Shaping a minibinder against a Dinghuibacter dehydratase

Our target is the 3-hydroxyacyl-[acyl-carrier-protein] dehydratase from Dinghuibacter, possibly just one domain of it: MTLMDDFYRVSAHQLTDGLLQATLVFDPAHRIFEGHFPGQPVVPGVCMMQIVKELVEKYVLGTPTRLTHADAAKFLRMIDPRETASVEAEVRHENGKVVARLYSGDTVYFKYTATFKTR

Our starting point is this 71-residue minibinder: GENPPFDPEYARNARLSVEEEGDDLIAIFEAKDPNEPPDVEIPPAPAGIRAEVTERKPRRVVIRYNLFPDQ

The two are predicted to dock like this:
Amino acid sequence: MTLMDDFYRVSAHQLTDGLLQATLVFDPAHRIFEGHFPGQPVVPGVCMMQIVKELVEKYVLGTPTRLTHADAAKFLRMIDPRETASVEAEVRHENGKVVARLYSGDTVYFKYTATFKTR
Amino acid sequence: GENPPFDPEYARNARLSVEEEGDDLIAIFEAKDPNEPPDVEIPPAPAGIRAEVTERKPRRVVIRYNLFPDQ
Repeated sequence: MTLMDDFYRVSAHQLTDGLLQATLVFDPAHRIFEGHFPGQPVVPGVCMMQIVKELVEKYVLGTPTRLTHADAAKFLRMIDPRETASVEAEVRHENGKVVARLYSGDTVYFKYTATFKTR
Repeated sequence: GENPPFDPEYARNARLSVEEEGDDLIAIFEAKDPNEPPDVEIPPAPAGIRAEVTERKPRRVVIRYNLFPDQ
């Protein structure tokens, strides 16, 4: 029940002092893109939020979580997986609070602040 | 169900908050400027994701997402 190893895969990751750095590779042929959008695939914003949750669960906390609240999600630029096959994820976690961004070089696609609890 | 637009101009004009309920994500879009309603264009749902607009008011739209509806 995850997008990981289906919608995207993690090709590299490193966790240092609460800072996770991961490389995400999207599957541009995934069925999610068929309706989103015809002629121009775009990674859905809801998927970017789910990706951050999955990264925290697998690489930061090692256990399932529940999103308690997020109120600073910013969708700055569309990710077309045919043009941008991979992005970098930077996820900082401290005391259940997560600050994340998805970027490639100087381009930031998504910024997100959220609070998670372990289940 | 309907999906919210993934549009940088929408993000500038509305505040997004998100909560989790069971296996669903609840996206809450609220107008930032008291004189401007959210301008939400709702694209078709992506295949494999269910989206439902559960509240539509002048200054607030709520969308429920299930990313794993077949699970």

The site includes a target helix carrying V46, M49, Q50 and K53, and a strand running from R66 to F75. The target's N-terminus and the stretch from R31 to F37 complete it. The binder lays its first strand along the target's strand and reaches the rest mostly with loops. Every structure and binding effect here is computed, and none is measured.

All mutations are in the binder. We compare each design with the working design, the best one so far.

We begin with L25F and Y65H, and predicted binding is much weaker. Both residues sit on binder strands: L25 grazes the target's V46 and L67, and Y65 packs against V46. The mutant has no reliable pose to inspect. A bulkier ring at 25 or a more polar one at 65 may suit this hydrophobic patch poorly, but we cannot separate the two.

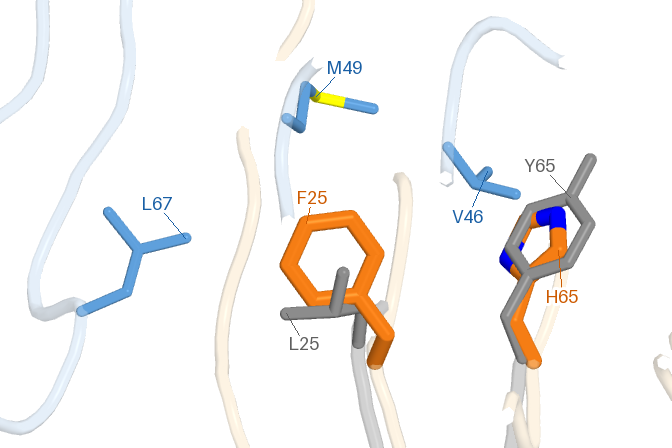
L25F and Y65H near target V46, M49 and L67, with old side chains in gray, new ones in orange and target residues in blue. Throughout, dashed lines are the polar contacts of just the one model drawn; the discussion ignores those that don't recur across predictions.

Next come E2D and P38A, which make a better predicted binder. Neither loop position holds a steady contact with the target, before or after. The binder's P46 does gain packing against target P44, so the effect may be indirect. This becomes the working design.

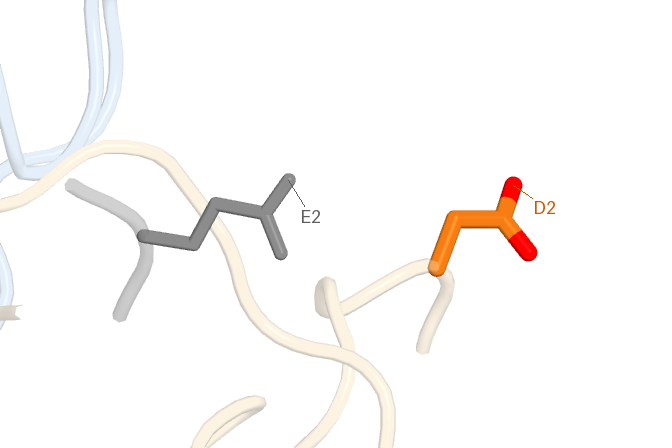
E2D, with the old binder laid onto the new pose and no target residue close enough to draw.

With E9V and E36R, predicted binding is about the same. E9 only brushes target V46, and valine makes no lasting contact. Position 36 stays off the target with either charge. These loop side chains seem to contribute little, and we keep the working design.

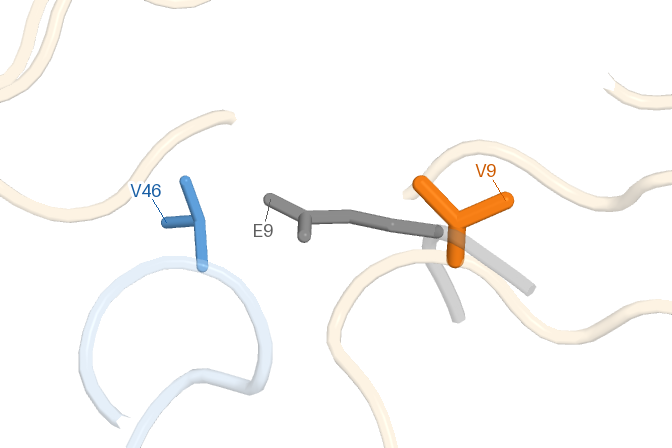
E9V beside target V46.

Combining Y10R, S17T and E20Q gives a far poorer predicted binder. The loop residue Y10 packs on target F75, and arginine loses that contact, although binder P8 picks one up. On the first strand, position 17 trades target D71 for H69. Neutral Q20 still hydrogen-bonds to the backbone of target L67, but cannot keep the glutamate's salt bridge with K53. Any of these changes could contribute.

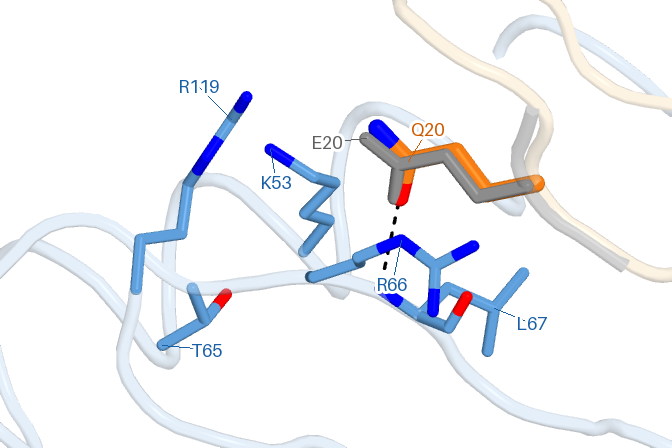
E20Q among target K53, R66, L67 and R119.

Now we pair E20Q with G22E, and predicted binding is weaker. Q20 packs against target K53 without the charge pairing. In the adjoining loop, G22 hardly reaches target R66, while E22 makes a backbone hydrogen bond with R119. Binder D23 also gains a salt bridge to R119, but binder P43 loses target F37. The new polar contacts apparently do not cover the losses.

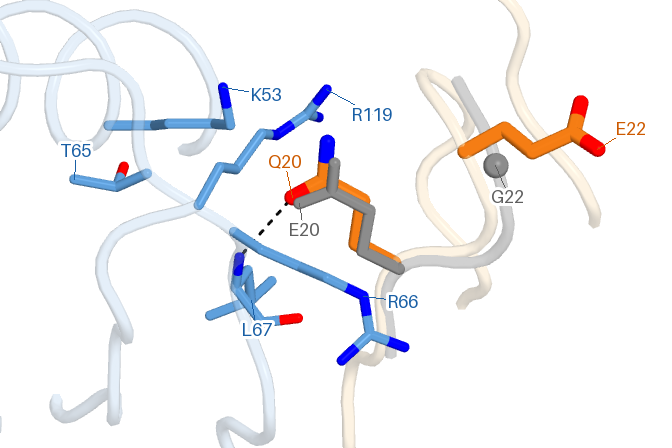
E20Q and G22E with target K53, R66, L67 and R119.

The pair P5H and E19R is predicted to be helpful. In the N-terminal loop, P5 has no steady contact, whereas histidine lightly touches target H36 and G45. On the first strand, position 19 reverses its charge but still only skims target L67 and T68. Binder F6 even loses target M78, so the contacts do not really explain the gain. We carry both mutations forward.

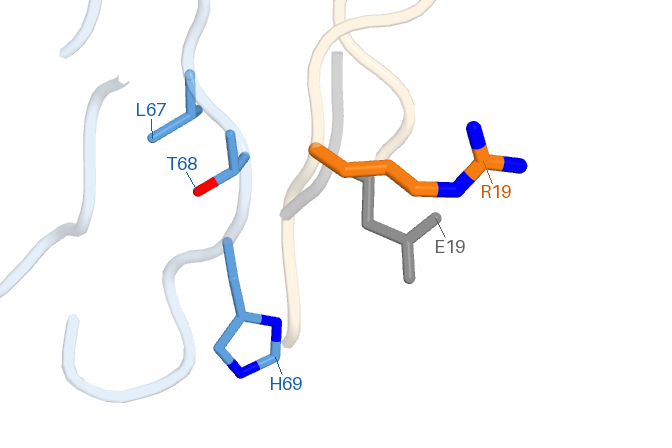
E19R beside target L67, T68 and H69.

F6I together with E20Q makes a poorer predicted binder. The ring of F6 reaches from its loop to target G45, V46 and F75, while the shorter isoleucine just grazes F75. In this working design, E20 forms salt bridges with both K53 and R119 of the target, and glutamine loses both. Lost packing and lost charge are each plausible causes.

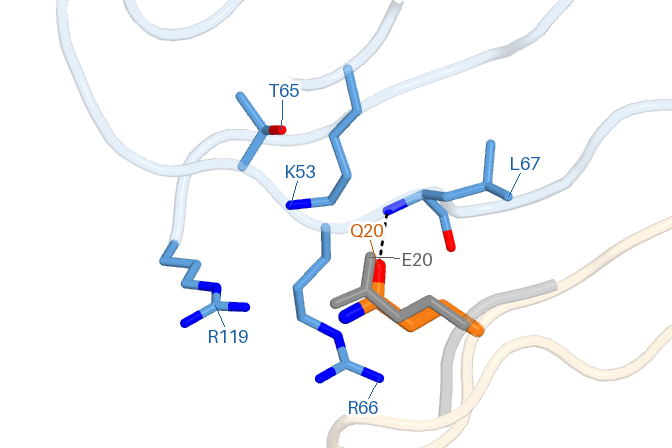
E20Q with target K53, R66, L67 and R119.

Take F6I and E20Q again, add P8N, and predicted binding is much weaker than for the working design. The salt bridges disappear, I6 makes only glancing contacts, and N8 scarcely touches target F75, where P8 packs. The pose shifts, with binder L16 settling against F75. Since only P8N separates this design from the previous one, proline seems to matter in this setting, perhaps by both stiffening the loop and offering a nonpolar surface.

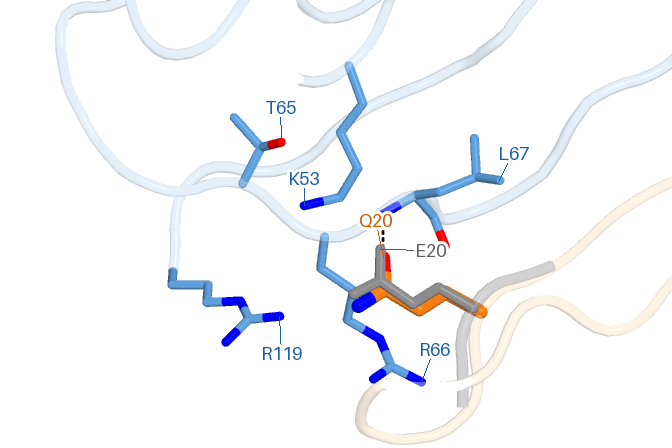
E20Q shown against target K53, R66, L67 and R119.

G22W and L67N are predicted to be very harmful. The binder's L67, in its C-terminal loop, packs on V46, C47 and Q50 of the target helix, while G22 lies lightly against target R66 and R119. No dependable pose emerges for the mutant. Asparagine would put a polar amide on a largely nonpolar surface, and tryptophan could strain a loop built around glycine.

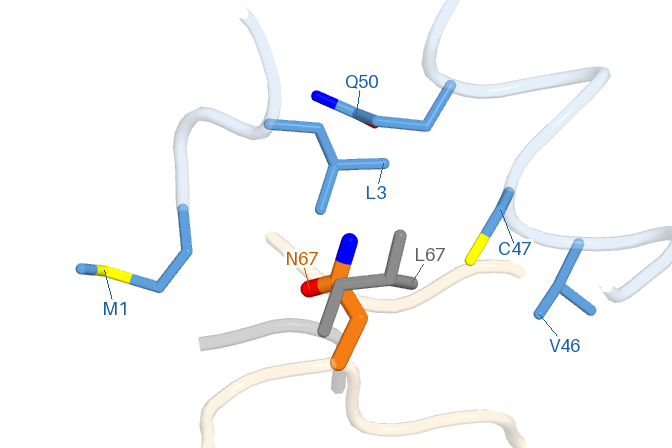
L67N near target L3, V46, C47 and Q50.

With E20Q and P43G, predicted binding is weaker. Both salt bridges from position 20 are lost again. The loop residue P43 rests on target F37, a typical pairing of proline with an aromatic ring, and glycine has no side chain to maintain it. Binder L16 gains packing on target A73 and F75, apparently too little to compensate.

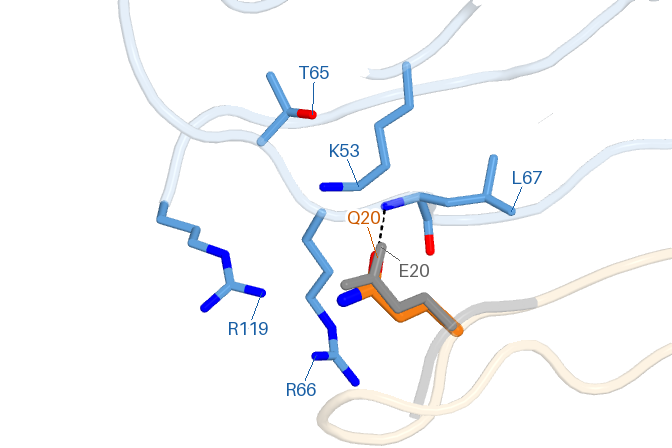
E20Q amid target K53, R66, L67 and R119.

Now consider Y10R, A27L and A45P, for which predicted binding is stronger. On the binder's second strand, A27 makes no steady contact, but leucine reaches target V46 and M49. Extending the hydrophobic core of the interface is the likeliest explanation, though the mutation is not tested alone. Loop positions 10 and 45 are off the target before and after, so this time Y10R has no F75 contact to give up. All three enter the working design.

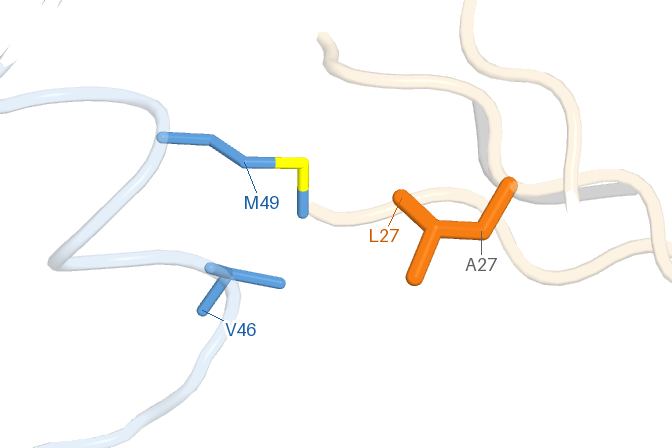
A27L beside target V46 and M49.

P8D with F68M yields a much poorer predicted binder. In the C-terminal loop, F68 spans the target's M1, T2, L3 and Q50, and methionine keeps only M1. D8 loses the proline's slight touch on target F75. The pose moves, and binder L27, I49 and Q71 each lose a contact. The flat ring may anchor this end in a way a flexible chain cannot, though losing the proline could also matter.

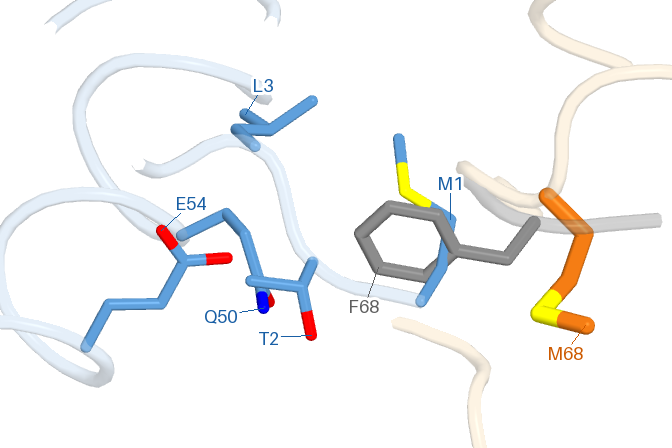
F68M among target M1, T2, L3 and Q50.

For L27F and L67N, predicted binding is far weaker. Both binder leucines pack on target V46, with L27 also meeting M49 and L67 meeting Q50. The mutant cannot be placed with confidence. Phenylalanine may be too large at 27, but L67N has already appeared in a design with the same fate, so we cannot convict the ring.

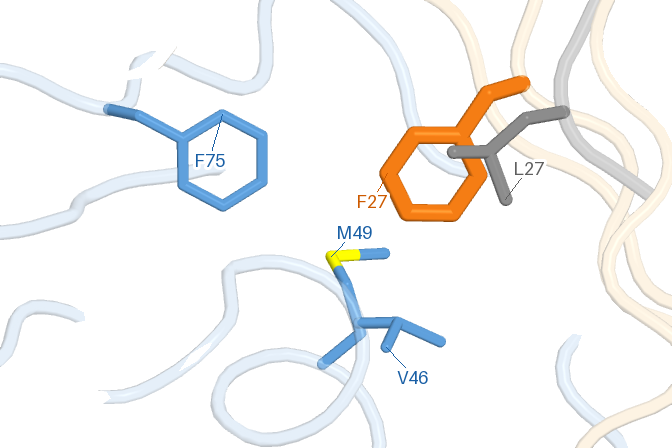
L27F near target V46, M49 and F75.

The combination of N3L, L67K and F68N is predicted to be strongly harmful. N3 merely brushes target M78, but binder L67 and F68 together cover target V46, Q50 and the N-terminus. Again there is no trustworthy pose. Replacing two neighboring hydrophobic residues with a charged and a polar one probably undoes this loop's packing.

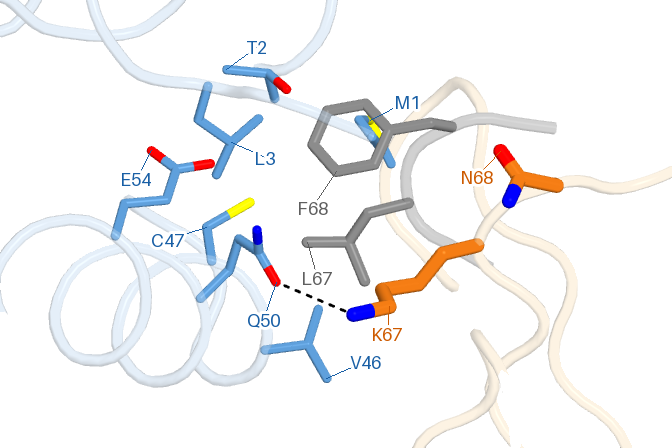
L67K and F68N near target M1, T2, L3, V46 and Q50.

On the first strand, L16K and S17L give a poorer predicted binder. L16 lightly touches the target from A70 to A73 and at F75, while lysine packs on F75 alone. Position 17 stays against target D71. A charge beside a nonpolar patch and a leucine beside an aspartate may both be mismatches, but the contacts do not settle it.

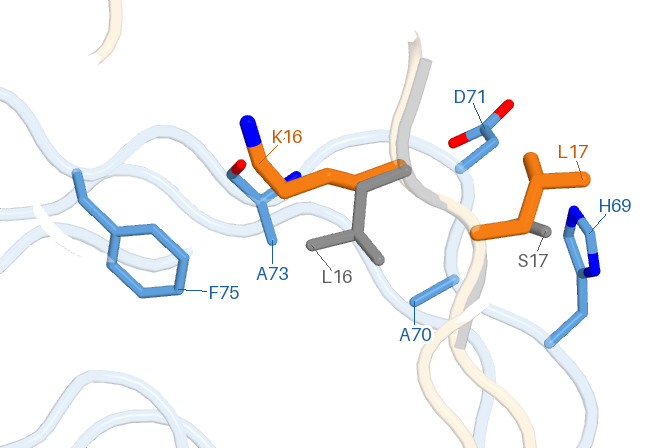
L16K and S17L along target A70, D71, A73 and F75.

With S17E, A47R and F68Y, predicted binding is much weaker. E17 leaves target D71 and hydrogen-bonds to H69. In its loop, A47 only grazes target R31 and I32, whereas arginine packs on R31 and forms a salt bridge with E34. Y68 adds hydrogen bonds to the backbone of target T2 and L3 but loses Q50. These extra bonds leave the outcome unexplained, though like charges near D71 and R31, or the cost of burying a hydroxyl, might outweigh them.

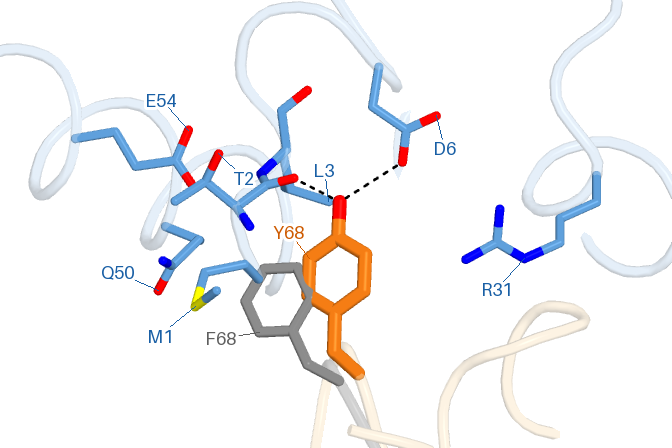
F68Y among target M1, T2, L3 and Q50.

The best design overall, a far better predicted binder than the start, carries E2D, P5H, Y10R, E19R, A27L, P38A and A45P: GDNPHFDPERARNARLSVREEGDDLILIFEAKDPNEPADVEIPPPPAGIRAEVTERKPRRVVIRYNLFPDQ

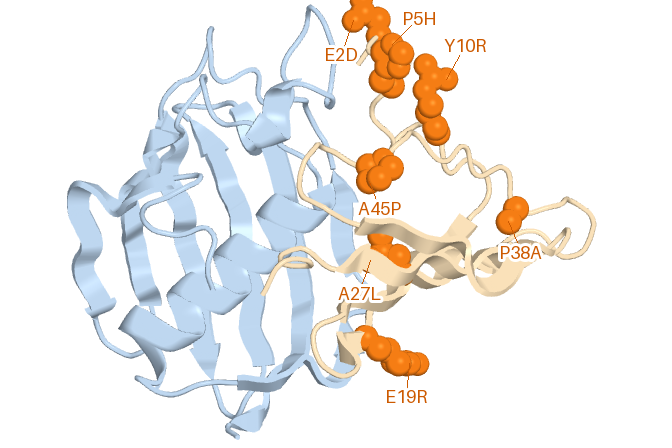
The whole final complex, with the target in pale blue, the binder in pale orange and side chains that differ from the start as orange spheres.

So what does this target want? The predictions favor hydrophobic cover for its helix around V46 and M49, supplied by the binder's V18, L27, Y65 and L67. They favor strand pairing, with binder V18 hydrogen-bonded to the backbone of target A70, small S17 beside target D71, and an acidic E20 reaching target K53 and R119. Around the edges they favor rings: binder F6 on target F75, F68 on the target's N-terminus, and P43 and P46 against target F37 and H36.

They disfavor polar or charged residues at binder position 67, neutralizing E20, and replacing F6, P8 or F68. Because the mutations come in groups, these preferences are inferences, best supported where a pattern repeats. Extra hydrogen bonds and salt bridges are no guarantee of stronger predicted binding, so the favored course is to preserve the existing anchors and extend nonpolar packing where there is room.